# Mutating a minibinder against a response regulatory domain

The target is a response regulatory domain-containing protein from Candidatus Peregrinibacteria, possibly just one domain of it.

Target sequence: MIFLIADDSAGKTLMLKTLIKKSGIEAHIVTATTTETAKQLIDSHTIDAAFVDYEMPTENGPAVIAYLRNNQPEARIALASSSDNSARQAEAMEAGAETCICTSYAPDTVEETVLNLLESWK

Starting minibinder: GVDDLFIDDDEIDALFDNEKDKKAFKKFVSVVKRQRKKYIDEKDDSKVIRKLVKTFRKEYPDEKDISDETVSEELRYLYYAFQVLYDEYLKLQ

Predicted complex (target, then binder):
Amino acid sequence: MIFLIADDSAGKTLMLKTLIKKSGIEAHIVTATTTETAKQLIDSHTIDAAFVDYEMPTENGPAVIAYLRNNQPEARIALASSSDNSARQAEAMEAGAETCICTSYAPDTVEETVLNLLESWK
Amino acid sequence: GVDDLFIDDDEIDALFDNEKDKKAFKKFVSVVKRQRKKYIDEKDDSKVIRKLVKTFRKEYPDEKDISDETVSEELRYLYYAFQVLYDEYLKLQ
Repeated sequence: MIFLIADDSAGKTLMLKTLIKKSGIEAHIVTATTTETAKQLIDSHTIDAAFVDYEMPTENGPAVIAYLRNNQPEARIALASSSDNSARQAEAMEAGAETCICTSYAPDTVEETVLNLLESWK
Repeated sequence: GVDDLFIDDDEIDALFDNEKDKKAFKKFVSVVKRQRKKYIDEKDDSKVIRKLVKTFRKEYPDEKDISDETVSEELRYLYYAFQVLYDEYLKLQ
């Protein structure tokens, strides 16, 4: 399973990688800190699943989400943002995300939400 | 120990393509690793994160270019990752 994390926060990337490992998914994780790198990875890999941040250098995350959905319609895609702003979540859903995760909630809530999502993506 | 399960230098090196960002991230990791015992039973995450930010600023006063918001967010994510690893470590005991 190839998993894309498009996020410019190294701490958030590590947290998400740790939760993917805890889920038991055998994943090859590719990471991008810019929208350009994320698109390059989408061009060179078949992406099974992705966590995409909203705030990234150059373009915001919905540009990556749309690019992935348009090029690989079977990919599982979630917005993983520190904000639960409803307009940003709607933008991500319109771009092709199937759900939105708020990573600023309490740690037990974030862990439960992410692990339940990952279980549904198996 | 549980510190051996947390991210090592090779994993940090793989996350970064420049030395400045890598060195800054290692400082965040150092603060969390050194302070985690004090807060293992603390339920108020906001209190923990505020204390981790204070410790970072005292230990690394020269990191003035990193905003308080960024310091707080990175320390929070690292603390959460470490708590997940600690829970997995306990299952193996």

Every structure and binding effect here, however plausible, was computed and not measured.

## 1. F6Y and F16W

Both mutations fell in binder loops, where Phe6 had no steady target contact and Phe16 rested against the target's Ala10. In this mutant, predicted binding was weaker than in the current lead, the starting design.

Tyr6 found no partner and Trp16 still lay on Ala10, while the binder's Leu15 reached the target's Lys17. These contacts do not explain the decline.

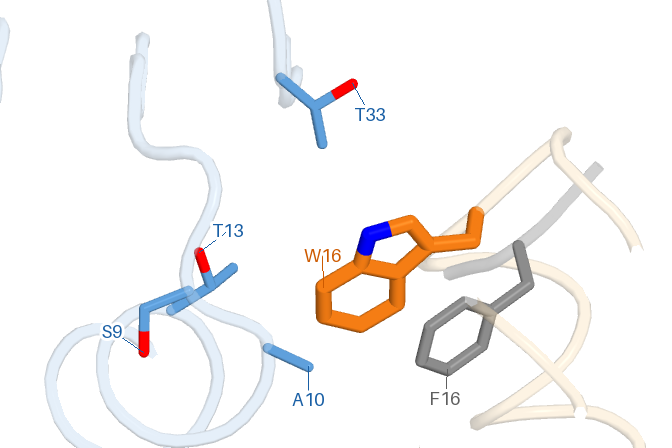
F16W near the target's Ala10 and Thr13, with the old side chain in gray, the new one in orange and target residues in blue. Throughout, dashed lines are the polar contacts of just the one model drawn; the discussion ignores those that don't recur across predictions.

## 2. Y77L and E88Q

On the binder's fourth helix, Tyr77 packed against the target's Gly11, Lys12, Met15 and Thr103 and hydrogen-bonded to Thr103. Glu88 formed a salt bridge with the target's Lys22. The predicted verdict on binding: much worse.

The mutant could not be placed reliably on the target. Leucine lacks tyrosine's ring and hydroxyl, and glutamine lacks glutamate's charge, so either loss could have mattered.

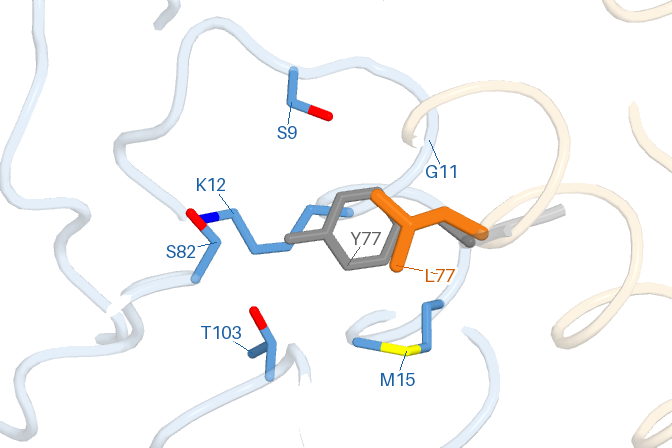
Y77L among the target's Gly11, Lys12, Met15 and Thr103.

## 3. E74Y and Y77D

The binder's Glu74 hydrogen-bonded to the target's Ser9 and Gly11 backbone, a helical turn from Tyr77 and its contact with Met15. Following these mutations, the binder was expected to bind far less tightly.

No convincing arrangement emerged. A bulky ring at 74 may have crowded the site, while a short, charged aspartate probably could not replace the packing of Tyr77.

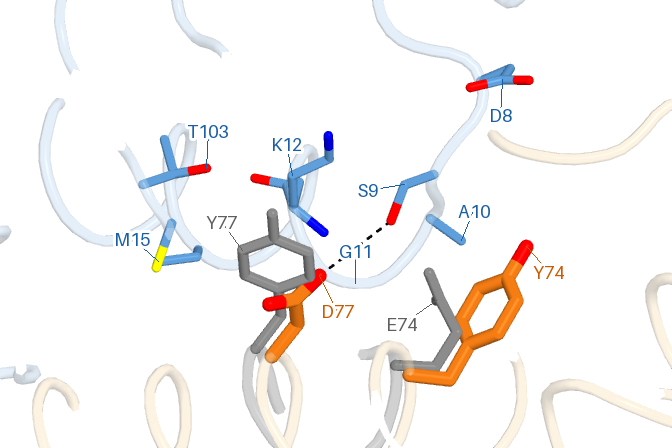
Y77D and E74Y beside the target's Ser9, Gly11, Lys12 and Thr103.

## 4. Y77V and D87P

Along with the binder's Tyr77, this mutant replaced Asp87, which sat near the like-charged Glu111 of the target. Carrying both mutations, the binder was predicted to bind much worse than the current lead.

Its position on the target was uncertain. Valine is probably too short to span the gap that tyrosine filled, and proline can disrupt a helix, perhaps outweighing any relief of charge repulsion.

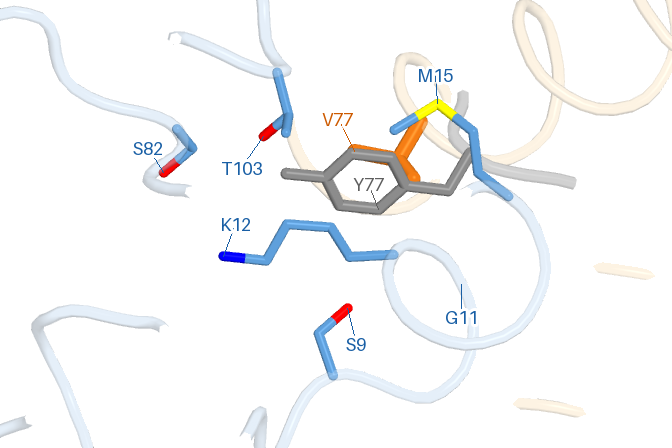
Y77V facing the target's Gly11, Lys12, Met15 and Thr103.

## 5. V84E

Val84, on the binder's fourth helix, packed against the target's Thr18 and Leu19. Taken alone, V84E was predicted to loosen binding relative to the current lead.

Glu84 kept those contacts and gained a salt bridge to the target's Lys22, but also pressed against its Glu111. Placing a charge on a largely nonpolar patch, next to another acid, likely cost more than the bridge returned.

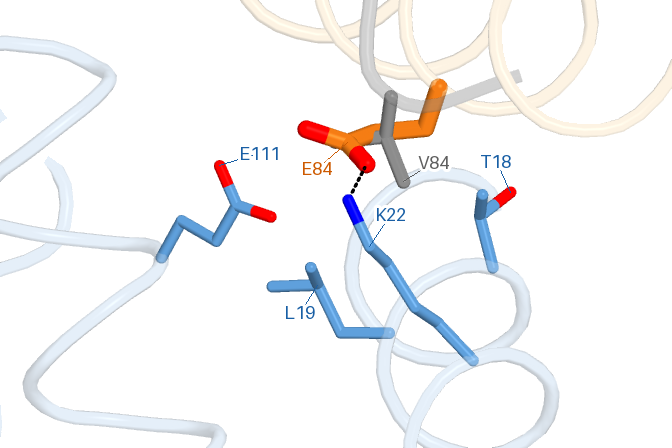
V84E with the target's Thr18, Leu19, Lys22 and Glu111.

## 6. E74S

Consider E74S, which shortened the binder side chain that hydrogen-bonded to the target's Ser9 and Gly11. It left predicted binding about the same, and the lead stayed in place.

Ser74 made no lasting contact, although packing appeared elsewhere, including the binder's Phe25 on the target's Leu14. The hydrogen bonds of Glu74 thus seemed dispensable, perhaps because water can satisfy the same groups.

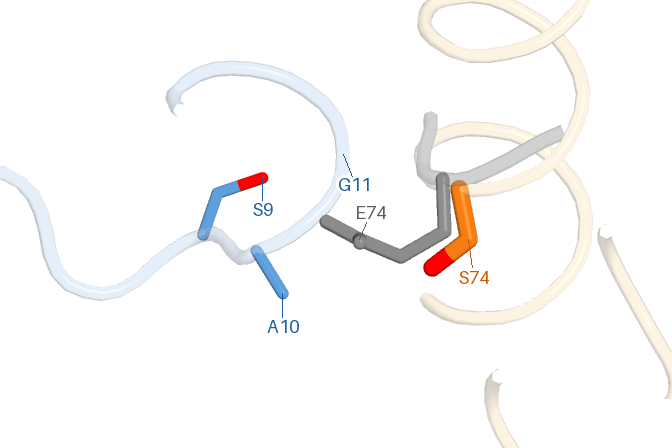
E74S near the target's Ser9, Ala10 and Gly11.

## 7. Y77D and D87P

This mutant paired two earlier binder mutations, replacing the ring against the target's Met15 and Thr103 and the acid near its Glu111. The modelled grip on the target was weaker than the current lead's.

The binder shifted. Asp77 hydrogen-bonded to the target's Ser9 and touched Lys12, Pro87 had no steady partner, and the binder's Glu74 lost its hydrogen bonds. Aspartate thus found a polar contact, but apparently no substitute for tyrosine's broad packing.

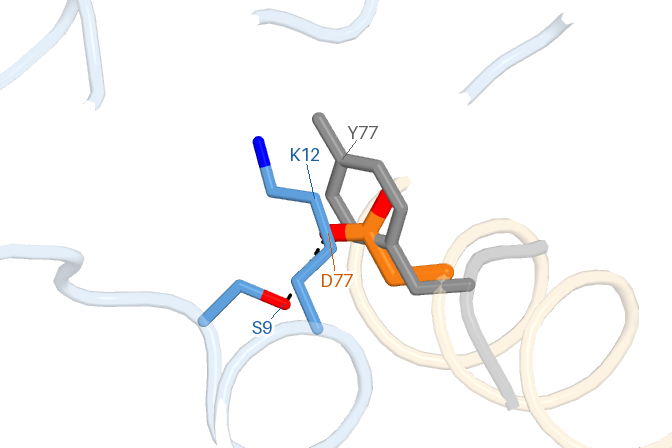
Y77D by the target's Ser9 and Lys12, with the old binder overlaid on the new pose.

## 8. Y77F and L78K

The binder's Tyr77 and Leu78 both lay against the target's Gly11, with the tyrosine also hydrogen-bonding to Thr103. The computed verdict on this pair: binding worsened sharply.

No dependable pose was found. Phenylalanine kept the ring but dropped the hydroxyl, while lysine brought charge to a close nonpolar contact. The pairing left the hydroxyl's own worth unresolved.

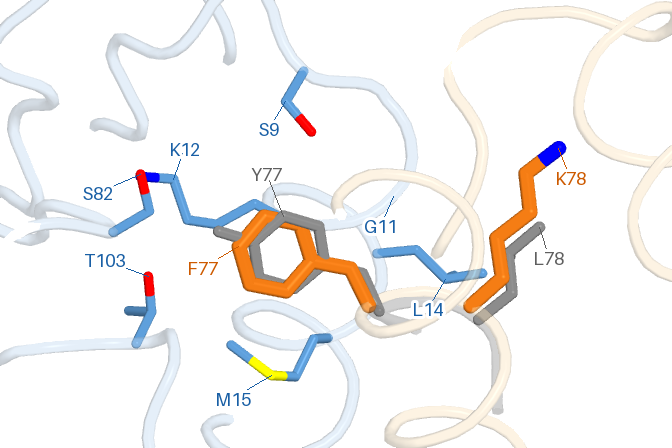
Y77F and L78K around the target's Gly11, Leu14, Met15 and Thr103.

## 9. E74F and R76A

The binder's Glu74 hydrogen-bonded to the target's Ser9 and Gly11, and Arg76 to the backbone of its Thr103. With both replaced, the binder was predicted to hold on far less tightly.

Again, the complex was poorly defined. Since serine had been tolerated at 74, the likelier causes were phenylalanine's bulk, the loss of arginine's reach, or both.

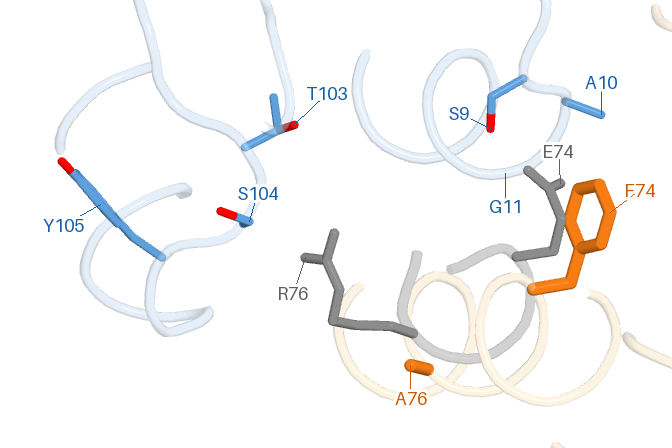
E74F and R76A with the target's Ser9, Gly11, Thr103 and Ser104.

## 10. E73Q and E88K

At opposite ends of the binder's contact with the target along the fourth helix, Glu73 grazed the target's Ser82 and Glu88 paired with its Lys22. Carrying these mutations, the binder bound worse than the current lead in the prediction.

Gln73 remained marginal, while Lys88 only brushed the target's Lys21 and Lys22. Trading a salt bridge for a positive charge beside lysines was the more likely cause.

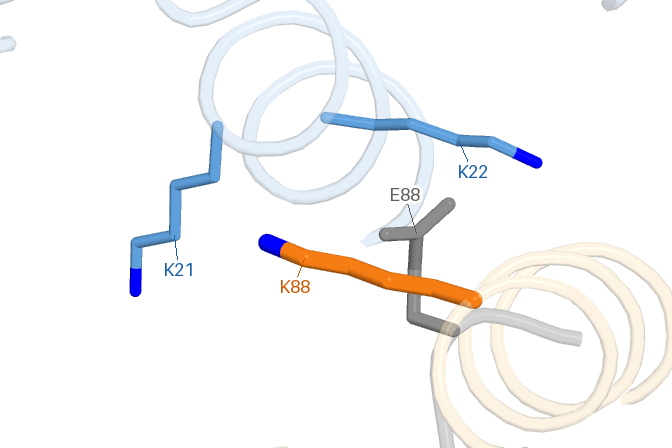
E88K next to the target's Lys21 and Lys22.

## 11. Y80E

The binder's Tyr80 packed against the target's Met15 and Pro107. On its own, Y80E was expected to bind about as tightly as the current lead, and it was not kept.

Glu80 held on to Pro107 but lost Met15. This ring apparently contributed little that glutamate could not replace.

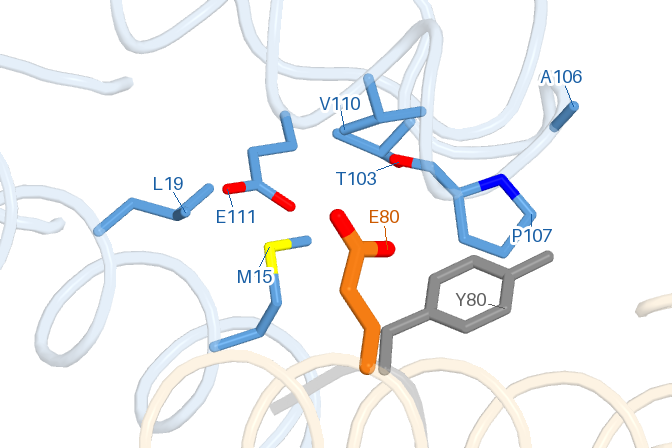
Y80E near the target's Met15, Pro107 and Glu111.

## 12. Y79W and E88D

Next came the binder's Tyr79, with no steady target contact, and Glu88, the partner of the target's Lys22. Changing them together helped predicted binding, and this mutant became the current lead.

Trp79 stayed out of contact, Asp88 preserved the salt bridge, and the binder's Tyr80 gained packing on the target's Ala106. A shorter acid may pair with less loss of flexibility, or tryptophan may have adjusted the helix, but neither was tested alone.

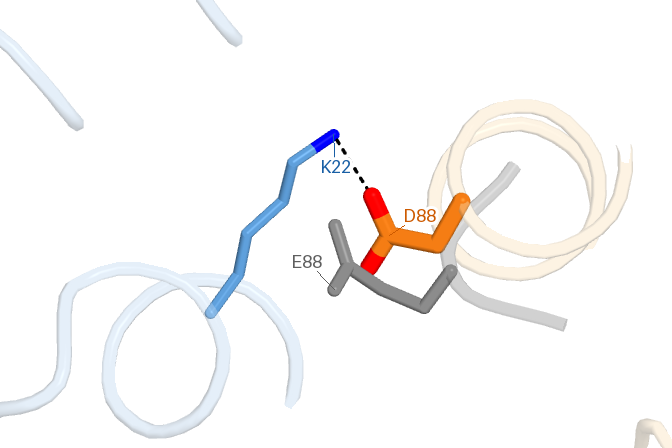
E88D opposite the target's Lys22.

## 13. V84I

This mutation added one carbon to the binder's Val84, which lay on the target's Thr18 and Leu19. The mutant's predicted hold was stronger than the current lead's, so V84I was carried forward.

Ile84 retained both contacts and extended to the target's Glu111. Unlike glutamate earlier, it added reach without charge, probably filling the patch more completely.

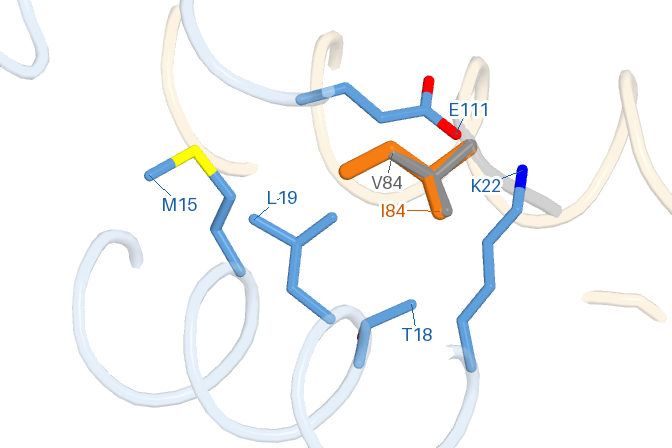
V84I against the target's Thr18, Leu19 and Glu111.

## 14. R76H and D88E

The binder's Arg76 hydrogen-bonded to the target's Thr103 backbone and packed on Ser104, while Asp88 paired with Lys22. The modelled verdict on binding: worsened.

His76 scarcely reached Thr103, whereas Glu88 kept the salt bridge. The binder's Tyr80 also traded its contacts with the target's Tyr105 and Ala106 for ones further along the chain. Either mutation could have driven the decline.

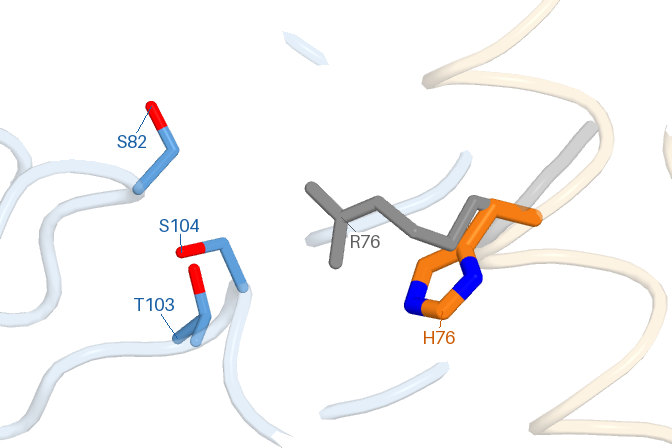
R76H beside the target's Thr103 and Ser104.

## 15. Y77Q

Here the binder's Tyr77, lying against the target's Gly11, Lys12, Met15 and Thr103, was changed alone. Following Y77Q, the binder was predicted to bind much less tightly.

Gln77 still touched Gly11 and Lys12 but lost Met15 and Thr103, and the binder's Arg76 lost its hydrogen bond too. Tyrosine therefore seemed to anchor this region, tying the target's helix to its neighbouring loop.

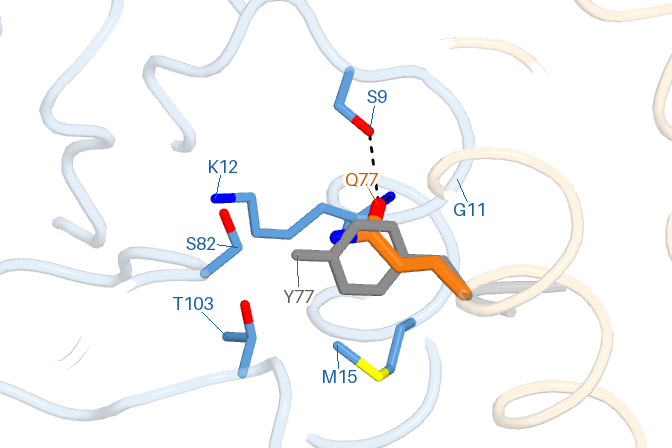
Y77Q among the target's Gly11, Lys12, Met15 and Thr103.

## 16. R34E and A81V

Arg34, on the binder's second helix, had no steady target contact, and Ala81, on the fourth, touched the target's Met15. Carrying both mutations, the binder was computed to bind better, and it became the current lead.

Val81 packed against both Leu14 and Met15. The binder's Leu15 and Phe25 also gained contact with Leu14, although its Phe6 and Leu78 lost some packing. A fuller hydrophobic cluster was a plausible reason, but Glu34, still out of contact, may have helped indirectly.

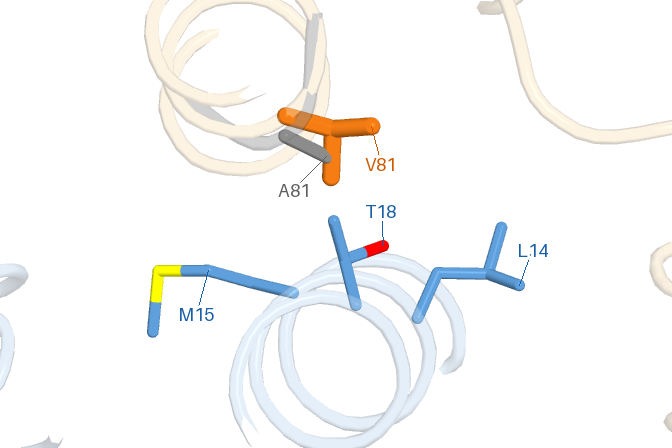
A81V with the target's Leu14, Met15 and Thr18.

## 17. F28M and R76H

Phe28, on the binder's second helix, made no lasting target contact, while Arg76 engaged the target's Thr103 and Ser104. Taken together, these mutations were expected to bind about as tightly as the current lead, which was retained.

Met28 found no partner, and His76 packed on Ser104 without the hydrogen bond to Thr103. That bond appeared nonessential, at least in this background.

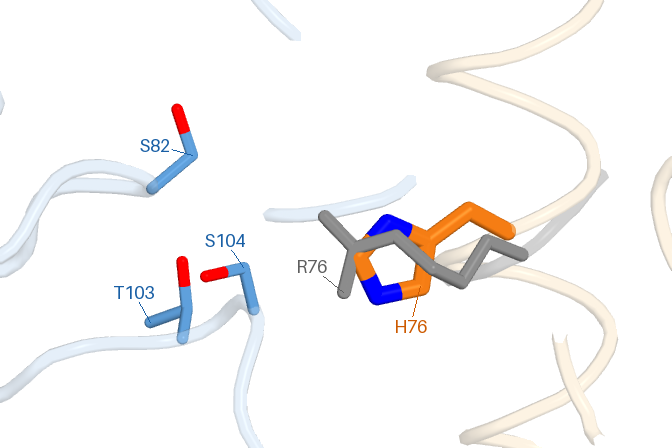
R76H alongside the target's Thr103 and Ser104.

## 18. F25V and E74A

Now take the binder's Phe25, which covered the target's Ala10, Gly11 and Leu14, and Glu74, which hydrogen-bonded to Ser9 and Gly11. Shrinking both hurt predicted binding badly.

Val25 and Ala74 made only glancing contacts, and the binder's Val81 lost the target's Leu14. Given the earlier tolerance of E74S, losing the phenylalanine ring was the likelier cause, though it was not isolated.

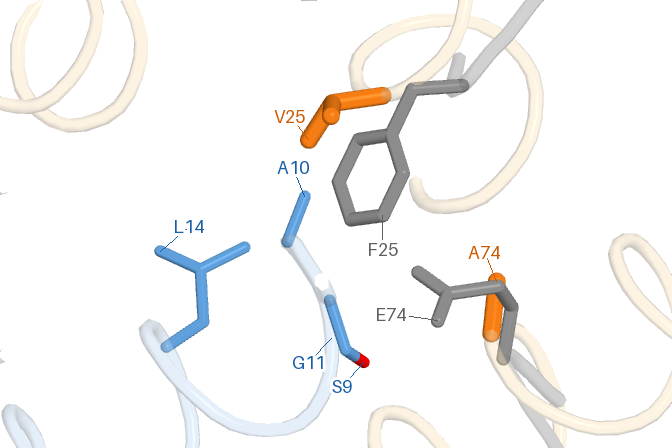
F25V and E74A near the target's Ser9, Ala10, Gly11 and Leu14.

## 19. R76H and L78F

The binder's Arg76 lay along the target's Thr103 and Ser104, and Leu78 only skimmed its Leu14. In this mutant, predicted binding was far weaker than in the current lead.

His76 made only faint contact. Phe78 packed on Leu14, but the binder's Leu15 lost that residue, its Phe25 lost the target's Gly11, and its Glu11 lost a salt bridge to Lys21. Because R76H had been tolerated alongside F28M, the larger ring at 78 may have displaced useful neighbours.

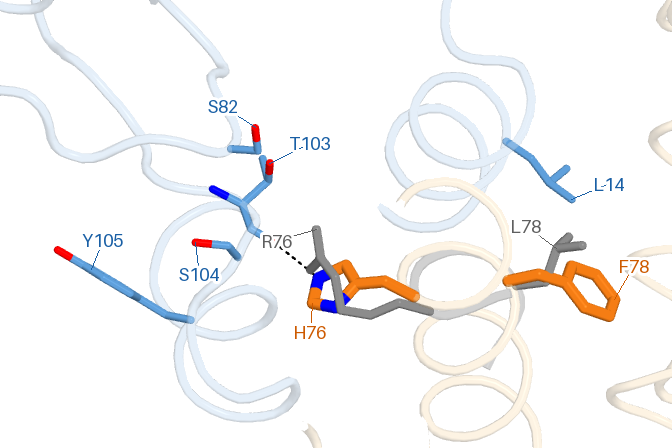
R76H and L78F with the target's Leu14, Thr103 and Ser104.

## The final design

The best design was mutant 16, which carried R34E, Y79W, A81V, V84I and E88D. It was predicted to bind far better than the starting design, with a confidently modelled interface.

Final sequence: GVDDLFIDDDEIDALFDNEKDKKAFKKFVSVVKEQRKKYIDEKDDSKVIRKLVKTFRKEYPDEKDISDETVSEELRYLWYVFQILYDDYLKLQ

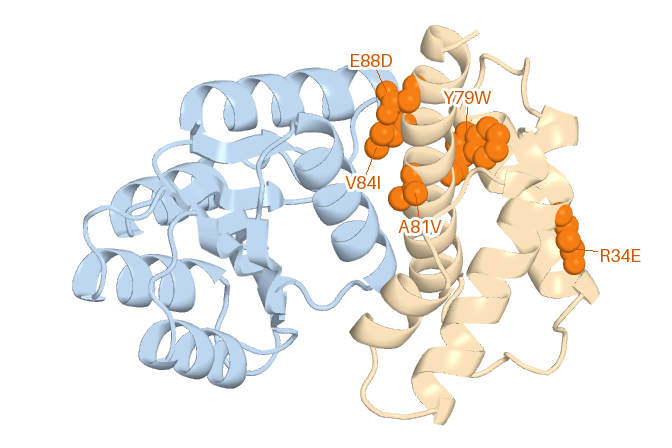
The final complex, with the target in pale blue, the binder in pale orange and side chains that differ from the start as orange spheres.

## What this target wants

The predictions favor a binder helix laid along the target's Gly11 to Lys22, anchored by tyrosine at binder position 77 against Met15 and Thr103. Every mutant lacking that tyrosine fared worse, though only Y77Q tested it alone.

Around the anchor, they favor modest hydrophobic side chains: isoleucine at 84 on the target's Thr18 and Leu19, and probably valine at 81 on its Leu14 and Met15. The binder's Phe25 appears worth keeping over the target's Ala10 and Gly11, as does an acid at 88, aspartate in the best design, facing Lys22. Binder positions 74 and 80 were more forgiving, and 76 accepted histidine in one setting.

The predictions argue against glutamate at binder position 84. Less certainly, since these came from paired mutations, they also disfavor lysine at 88, aromatic rings at 74, and lysine or phenylalanine at 78.